# Shaping a minibinder against ribosomal protein L17

The target is 50S ribosomal protein L17 from Mycoplasmatota: MSYVNKKGKTTSTRLMIIRQQLSDCLSYNEITTTLTKAKETQKHLEKLITSAKDNTIVNKRRAKAQLLNTQVGTADQLVAHLFSKVAPVFKDRHGGYTRVIKLGARMGDATEMAILQFVDKVPKFAVKKAKKVEKTSTPKVEVKSTKPAASTEQSVK

The starting design is a helical minibinder of 93 residues: MREIRRMIRQLIRMLRYVKGMEDFDFDIISILYIVIFQLQQLDEAGGGHASRRYRRMIAREIRKLIRLMRRHDDEEYRRMIRELRRMIRYLEQ

The two are predicted to dock like this:
């Protein structure tokens, strides 16, 4: 990695980190990352949610351009989840869809860490909600990597 | 370490209880997230020889959590406080 200077070569690397974190937020409903990255990803995630309230082909294309595959879903599946399950939760809000919780310094380098999460209860991304929509017998998704998955069944505000 | 993982599971249960309350205290929820995260850091480091300072830092957060829970006259919080005090003793040994 190489955050060398914001000019030129690190722009695509920085964009890929943001895109991965956006995709992970949609896959797992929260992420744990550095405070700086959490705040930066928050800006992109809130714009994404705002545009997803208007379900048009243009907005779906824009969303897909920002998302990546994750361990539990493809970018196409995450776009569908964003528009059908995530954005409706926030239809009456004008921003403020997410919050950043400061966790303190991590061990080792003392970097300030944070959780980026939704402010309201958002349905979890599910690979087998429609019974036959996904691989039948896939393991449940929510116990995977993002772990401290603080069971986010309730919106915090 | 097995004890740290047990503590993490207990704290996750506490978090679920607090988030399920109609009038939940977000400061309590935030500290629960903080303590869970810090214990997970300790667990990933092998749980053994993480610095004593890090364990004390976690214990200080748990003490803050206890003070906030005491503001509420809640039976479950009193039970949780006893568990949280056991966690502090483990961390500071």
């Amino acid at each position: 990695m190489s955050y060398v200077n914001k000019k030129g070569k690190t722009t695509s690397t920085r964009l890929m980190i943001i895109r991965q974190q956006l995709s992970d937020c949609l896959s797992y409903n929260e992420i744990t990352t550095t405070l700086t990255k959490a705040k930066e990803t928050q800006k992109h995630l809130e714009k994404l949610i705002t545009s997803a309230k208007d379900n048009t082909i243009v907005n779906k294309r824009r969303a897909k351009a920002q998302l990546l595959n994750t361990q539990v879903g493809t970018a196409d599946q995450l776009v569908a989840h964003l528009f059908s399950k995530v954005a409706p939760v926030f239809k009456d809000r004008h921003g403020g869809y997410t919050r950043v919780i400061k966790l303190g310094a991590r061990m080792g380098d003392a970097t300030e860490m944070a959780i980026l999460q939704f402010v309201d209860k958002v349905p979890k991304f599910a690979v087998k909600k429609a019974k036959k929509v996904e691989k039948t017998s896939t393991p449940k998704v929510e116990v995977k990597s993002t772990k401290p998955a603080a069971s986010t069944e309730q919106s915090v505000k | 370490m097995r004890e740290i993982r047990r503590m993490i599971r207990q704290l996750i249960r506490m978090l679920r209880y607090v988030k399920g309350m109609e009038d939940f205290d977000f400061d309590i929820i935030s500290i629960l997230y903080i303590v869970i995260f810090q214990l997970q850091q300790l667990d990933e480091a092998g749980g053994g020889h993480a610095s004593r300072r890090y364990r004390r830092m976690i214990a200080r957060e748990i003490r803050k959590l206890i003070r906030l829970m005491r503001r509420h006259d809640d039976e479950e919080y009193r039970r949780m406080i006893r568990e949280l005090r056991r966690m502090i003793r483990y961390l500071e040994q």

The binder lays its second helix across the target's strands, against Arg99, Ile101, Leu103, Arg106, Met113 and Ile115, while its third helix reaches Met107 in a target loop. All structures and outcomes here come from a structural model, so they are plausible predictions that no experiment has verified. Each round mutates the working design, the best binder so far.

## Across the target's strands

What happens with glutamine in place of Phe26 and histidine in place of Ser51? The binder's Phe26 rests on the target's Arg99 and Ile101, while Ser51, in a loop, has no steady partner. The pair is predicted to improve binding and enters the working design. Gln26 hydrogen-bonds to Arg99, and His51 lies against the target's Met107. The binder also shifts, costing its Gln38 a hydrogen bond to the backbone of the target's Leu103. A polar partner may suit the arginine, but either mutation could be responsible.

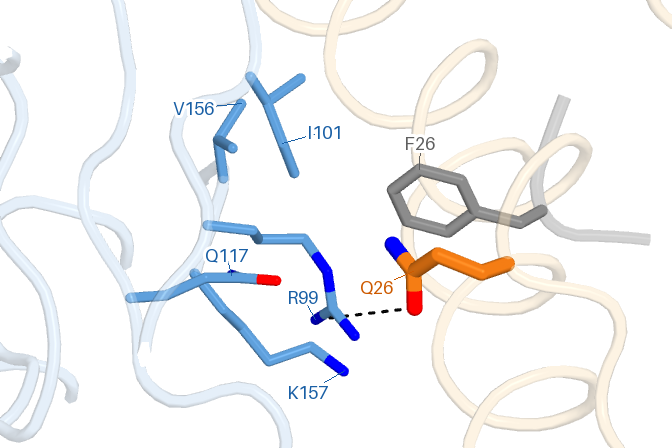
Glutamine in place of Phe26 near the target's Arg99, Ile101 and Gln117, with the old side chain gray, the new one orange and target residues blue. The close-ups each come from a single predicted structure, whose polar contacts are dashed; the text goes by what most predictions agree on, which may be fewer bonds.

How does the binder fare with valine in place of Ile8, glutamine in place of Ser30 and isoleucine in place of Leu42? Ile8 has no lasting contact, while Ser30 and Leu42 graze the target's Ile101 and Met107, respectively. This set is predicted to impair binding and is dropped. Both light contacts become firmer and the binder's Gln38 regains its hydrogen bond, although its Ala45 leaves Met107 as the binder shifts. The contacts do not readily explain the loss.

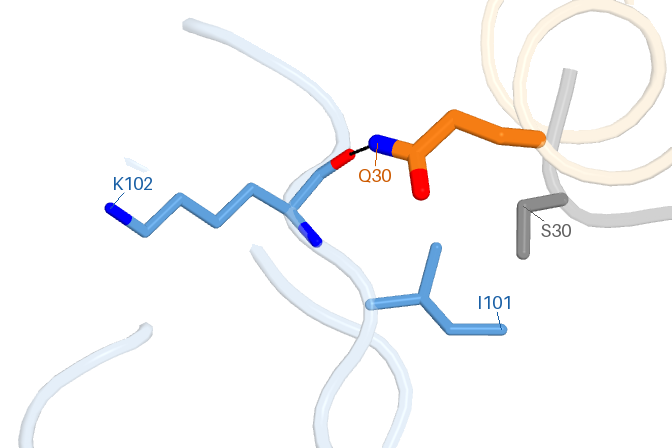
Glutamine in place of Ser30, with the target's Ile101 and Lys102.

What about proline in place of Ile12 and leucine in place of Lys19, both in the first helix? Ile12 has no steady partner, and Lys19 brushes the target's Lys121. Binding is predicted to diminish, so neither is kept. The binder moves, and neither new residue holds a contact. Proline lacks the backbone hydrogen a helix needs and may distort this one, though the leucine could contribute.

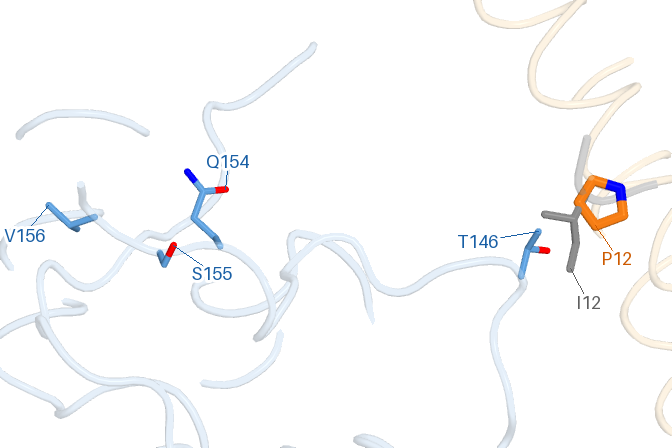
Proline in place of Ile12, with the target's Thr146, Gln154, Ser155 and Val156.

What does histidine do in place of Gln38, which now only skims the target's Leu103? This single mutation is predicted to boost binding and joins the working design. His38 hydrogen-bonds to the backbone of Leu103, and as the binder resettles, its Tyr33 gains a hydrogen bond to the target's Glu30. Glutamine can make the same backbone bond, but the stiffer histidine ring may hold it in an arrangement that also suits Tyr33.

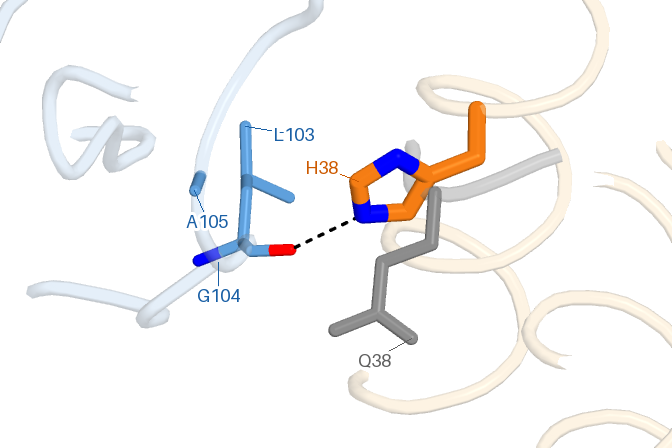
Histidine in place of Gln38, beside the target's Leu103, Gly104 and Ala105.

Where do methionine in place of Lys19 and glutamate in place of Tyr33 lead? Lys19 lightly touches the target's Lys121, while Tyr33 covers the target's Ile101 and Ile115 and hydrogen-bonds to its Glu30 and Gln117. Together they are predicted to impair binding severely and are discarded. In the shifted complex, Met19 forms a backbone hydrogen bond with Lys121. Glu33 still reaches Ile115 and Gln117, but leaves Ile101 and brings a negative charge close to the target's Glu30. Repulsion and the missing ring are the likeliest causes.

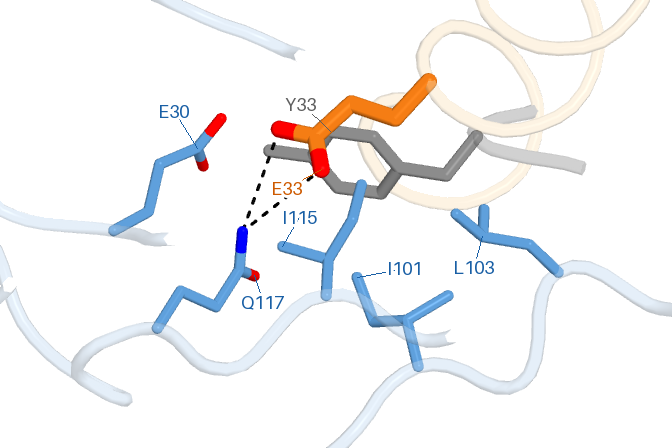
Glutamate in place of Tyr33, among the target's Glu30, Ile101, Ile115 and Gln117.

## Around the target's Met107 loop

What follows from valine in place of Ile12, tryptophan in place of Gly20 and alanine in place of Gln41? Only Gln41 has a steady partner, lying against the target's Met107 and hydrogen-bonding to its backbone. The prediction is for sharply diminished binding, and the working design stands. The binder shifts, Ala41 scarcely reaches Met107, and the other two make no stable contact. The lost hydrogen bond is a plausible cause, though a bulky tryptophan could also disturb the binder's fold.

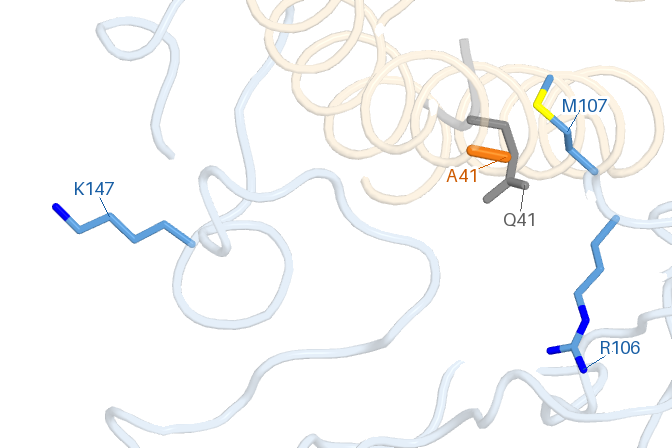
Alanine in place of Gln41, with the target's Arg106, Met107 and Lys147.

And with lysine in place of Ile12, glutamate in place of Ser30 and phenylalanine in place of Ala45? Ile12 has no regular partner, Ser30 grazes the target's Ile101, and Ala45 sits on its Met107. The trio is predicted to improve binding and is carried forward. The binder's new Glu30 rests on Ile101, Phe45 spans the target's Met107 and Gly108, and Lys12 finds no partner. The binder shifts, and its Gln26 loses the hydrogen bond to the target's Arg99. Added packing may help, but no single mutation can claim the gain.

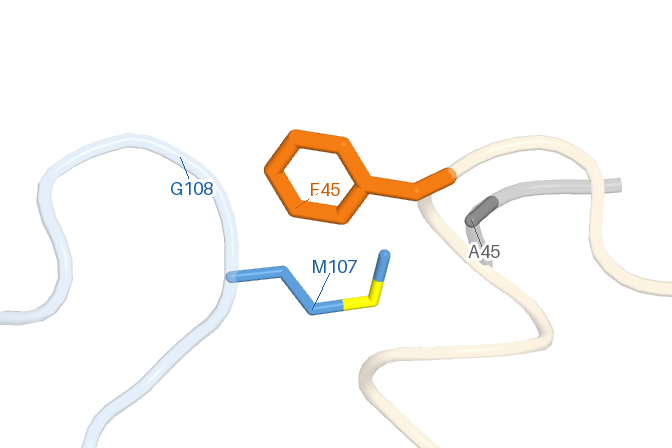
Phenylalanine in place of Ala45, beside the target's Met107 and Gly108.

## The binder's supporting helices and loops

What comes of glutamate in place of Arg16, glycine in place of Ala50 and proline in place of Asp73? Arg16 is in the first helix and the others are in loops, all without steady target contacts. Predicted binding hardly moves, and the mutations are not adopted. The new residues make no contacts either, and loops generally accommodate glycine and proline more easily than helices do.

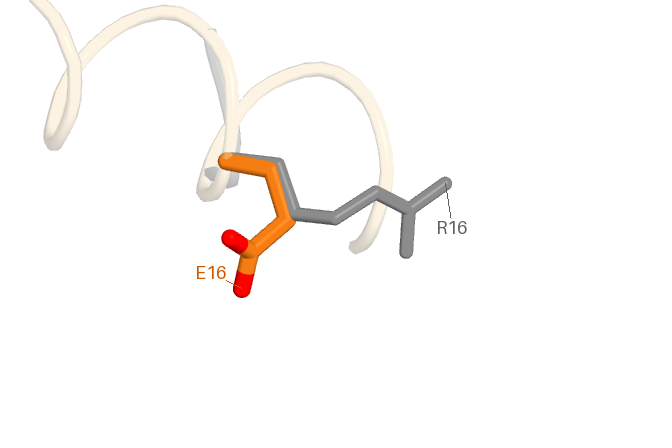
Glutamate in place of Arg16, with the old binder laid onto the new pose and no target residue close enough to draw.

How do glutamate in place of Arg16 and glycine in place of Ala50, two positions without target partners, behave when Asp73 is left alone? Binding is predicted to stay about level, and the working design is retained. Both remain free of the target. The binder's Gln26 slips off the target's Arg99, which suggests that this contact now contributes little.

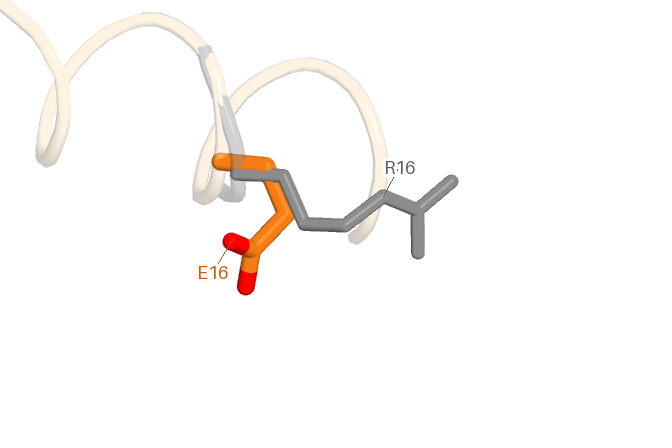
Glutamate in place of Arg16, with no target residue near enough to draw.

What if glutamate in place of Arg16 comes with valine in place of Ile28 and glutamine in place of Glu83? These sit in the first, second and fourth helices, none steadily touching the target. The set is predicted to leave binding much as it was and is put aside. No contacts appear, so the altered charges probably lie too far away to matter.

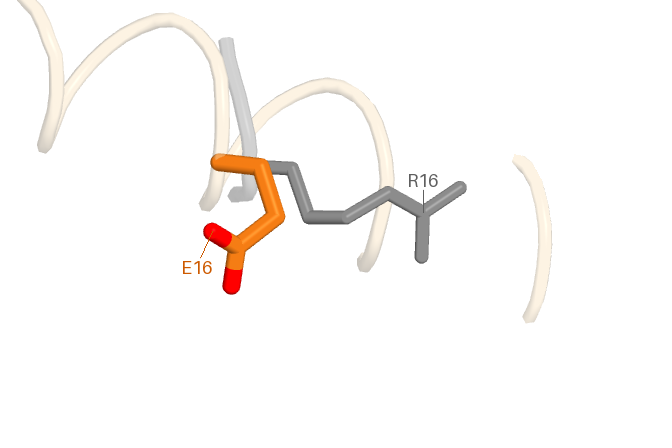
Glutamate in place of Arg16, too far from the target for any of its residues to be drawn.

## The face over Leu103 and Met107

How does the interface respond to valine in place of Leu42, tyrosine in place of Phe45 and lysine in place of Tyr54? All three meet the target's Met107, Leu42 only lightly, and Phe45 also covers the target's Gly108. The mutations are predicted to diminish binding and are left behind. All still touch Met107, and Tyr45 trades the Gly108 contact for a hydrogen bond to the Met107 backbone. Elsewhere, the binder's Tyr33 settles against the target's Glu30. A flexible, charged lysine may cradle methionine less well than an aromatic ring, though that effect is not isolated.

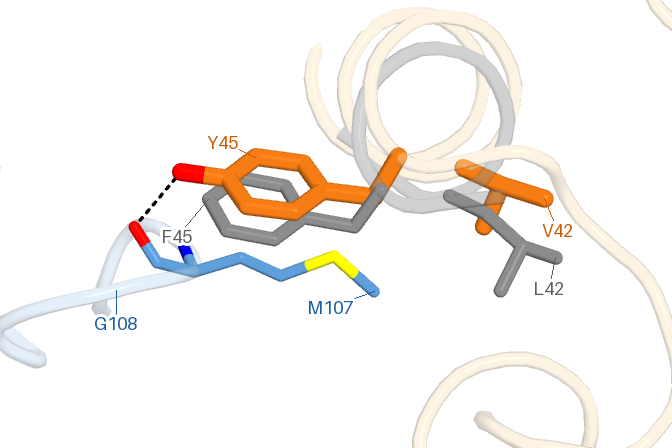
Tyrosine in place of Phe45 and valine in place of Leu42, beside the target's Met107 and Gly108.

What is the effect of valine in place of Phe37 and phenylalanine in place of Tyr54? Phe37 lies across the target's Leu103, Arg106 and Met113, and Tyr54 rests on its Met107. This pair is predicted to impair binding drastically and is rejected. The model cannot place the binder with confidence, so new contacts are unknown. Tyr54 loses only a hydroxyl group, making the missing ring at 37 the stronger suspect.

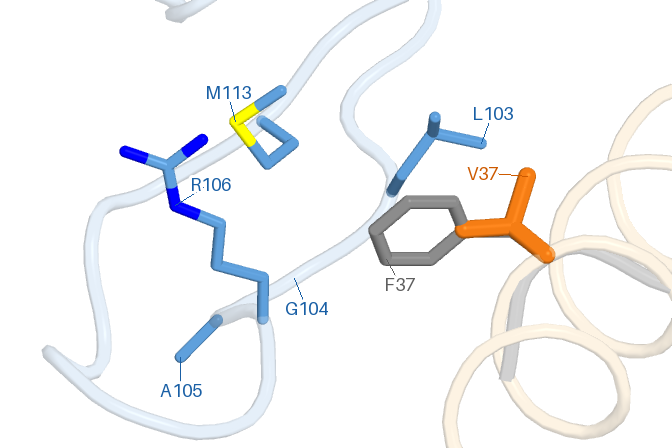
Valine in place of Phe37, with the variant laid onto the earlier design's pose near the target's Leu103, Arg106 and Met113.

What happens with alanine in place of both Glu44 and Phe45? Glu44 has no steady partner, while Phe45 covers the target's Met107 and Gly108. Binding is predicted to be essentially unchanged, and the working design keeps both residues. Ala44 makes no contact, Ala45 still meets Met107, and the binder's Gln41 comes off the target's Arg106. The ring at 45 thus appears dispensable.

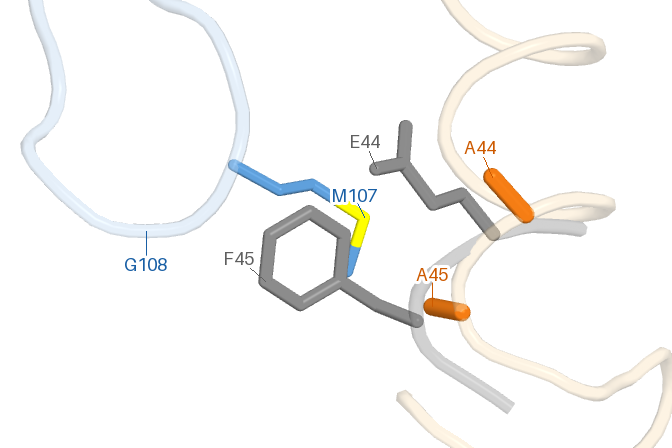
Alanine in place of Phe45 and Glu44, with the target's Met107 and Gly108.

How does alanine in place of Phe45 fare alongside glutamate in place of Arg16 and glutamine in place of Glu83? Of these, only Phe45 touches the target, at Met107 and Gly108. Again predicted binding holds steady, and nothing is adopted. Ala45 keeps only the Met107 contact. The earlier gain that came with Phe45 may therefore owe more to the binder's Lys12 or Glu30.

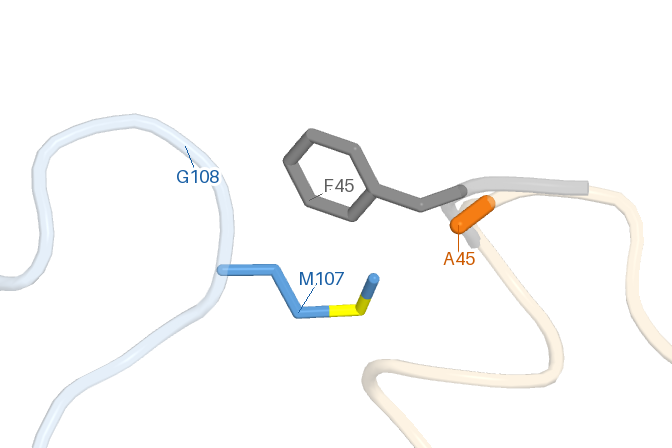
Alanine in place of Phe45, near the target's Met107 and Gly108.

What about phenylalanine in place of Lys19, isoleucine in place of Phe37 and leucine in place of Phe45? Lys19 grazes the target's Lys121, Phe37 covers its Leu103, Arg106 and Met113, and Phe45 its Met107 and Gly108. The combination is predicted to diminish binding greatly and is abandoned. No reliable placement emerges. Since position 45 tolerates alanine and both branched replacements for Phe37 accompany large losses, that broad ring probably matters, although Phe19 may share the blame.

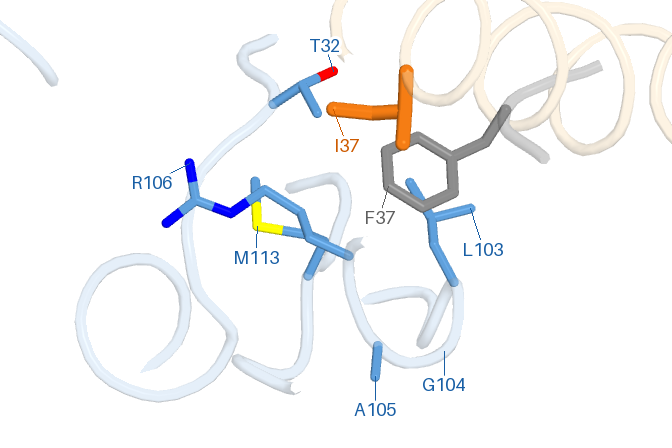
Isoleucine in place of Phe37, among the target's Leu103, Arg106 and Met113.

## The margins of the interface

What do alanine in place of Val18 and glutamine in place of Ile31 bring? These residues of the first and second helices have no lasting target contact. They are predicted to make little difference to binding and are not kept. Neither replacement engages the target, and the modelled fold apparently tolerates the loss of hydrophobic bulk.

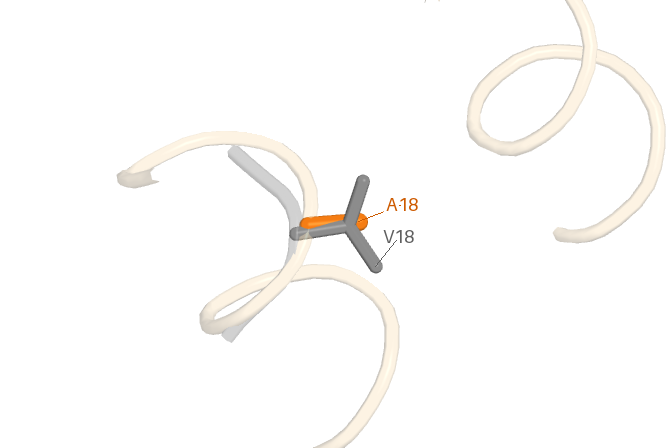
Alanine in place of Val18, with no target residue within drawing range.

How about alanine in place of Gly20 and tyrosine in place of Asp74, in the first helix and a loop, both without target partners? Predicted binding stays similar, as does the working design. Neither gains a contact, and the binder's Gln26 again leaves the target's Arg99. Position 20 seems to have room for at least a small side chain.

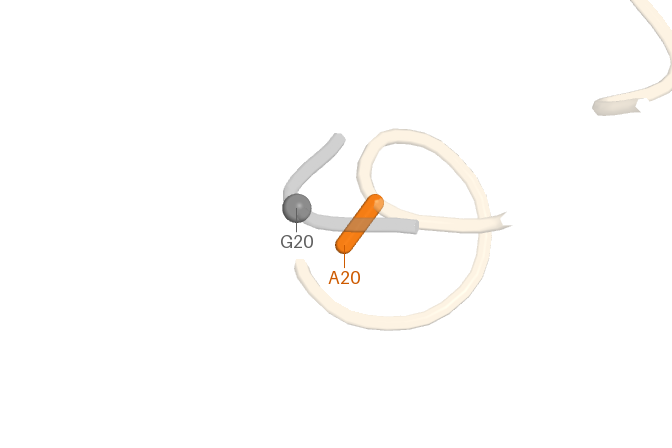
Alanine in place of Gly20, with no target residue close enough to show.

And valine in place of Ile28 together with tyrosine in place of Asp74, neither a point of steady contact? Binding is predicted to be neither boosted nor diminished appreciably, so the pair is not taken up. Both stay clear of the target, which probably explains the indifference.

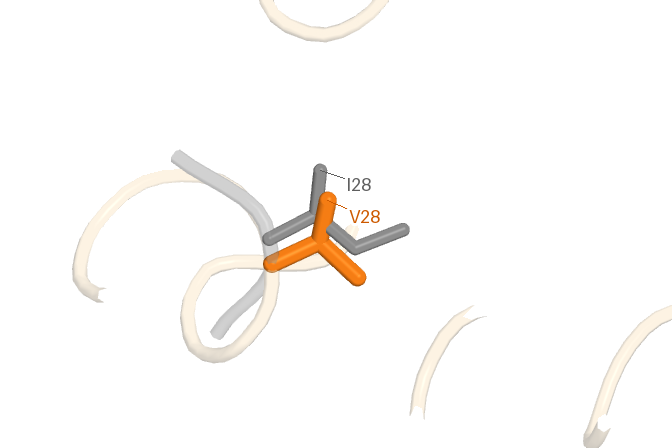
Valine in place of Ile28, with no target residue nearby to draw.

## The whole interface

The best design comes from the seventh round and carries Lys12, Gln26, Glu30, His38, Phe45 and His51. It has a confidently modelled interface and is predicted to bind far better than the start.

Its sequence is: MREIRRMIRQLKRMLRYVKGMEDFDQDIIEILYIVIFHLQQLDEFGGGHAHRRYRRMIAREIRKLIRLMRRHDDEEYRRMIRELRRMIRYLEQ

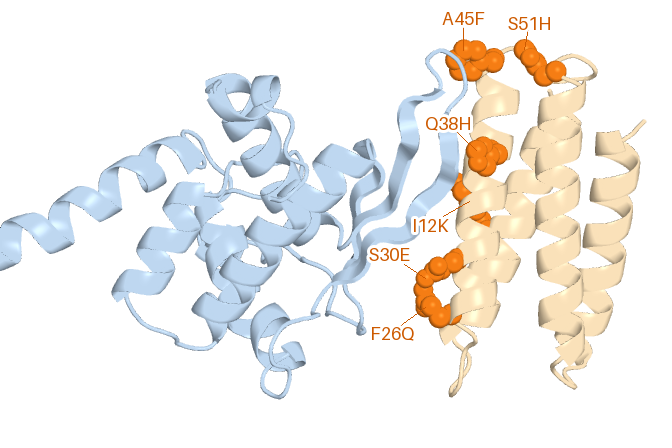
The final complex, with the target pale blue, the binder pale orange and side chains that differ from the start as orange spheres.

The predictions favor a helix that presents aromatic rings to the target's strands. The binder's Phe37 covers Leu103, Arg106 and Met113, with its Ile34 also on Leu103. Its Tyr33 combines packing on the target's Ile101 and Ile115 with hydrogen bonds to the target's Glu30 and Gln117. Polar side chains that reach the target's backbone are favored too: histidine at 38 for Leu103, the only mutation tested alone, and glutamine at 41 for Met107.

Around Met107, the predictions favor the binder's Tyr54 and His51, while position 45 accepts either alanine or phenylalanine. The binder's Gln26 and Glu30 rest on the target's Arg99 and Ile101, with their individual value uncertain. On the evidence of combined mutations, the predictions argue against a negative charge at binder position 33, smaller branched residues at 37, alanine at 41, lysine at 54, proline at 12 and, more tentatively, hydrophobic replacements for Lys19.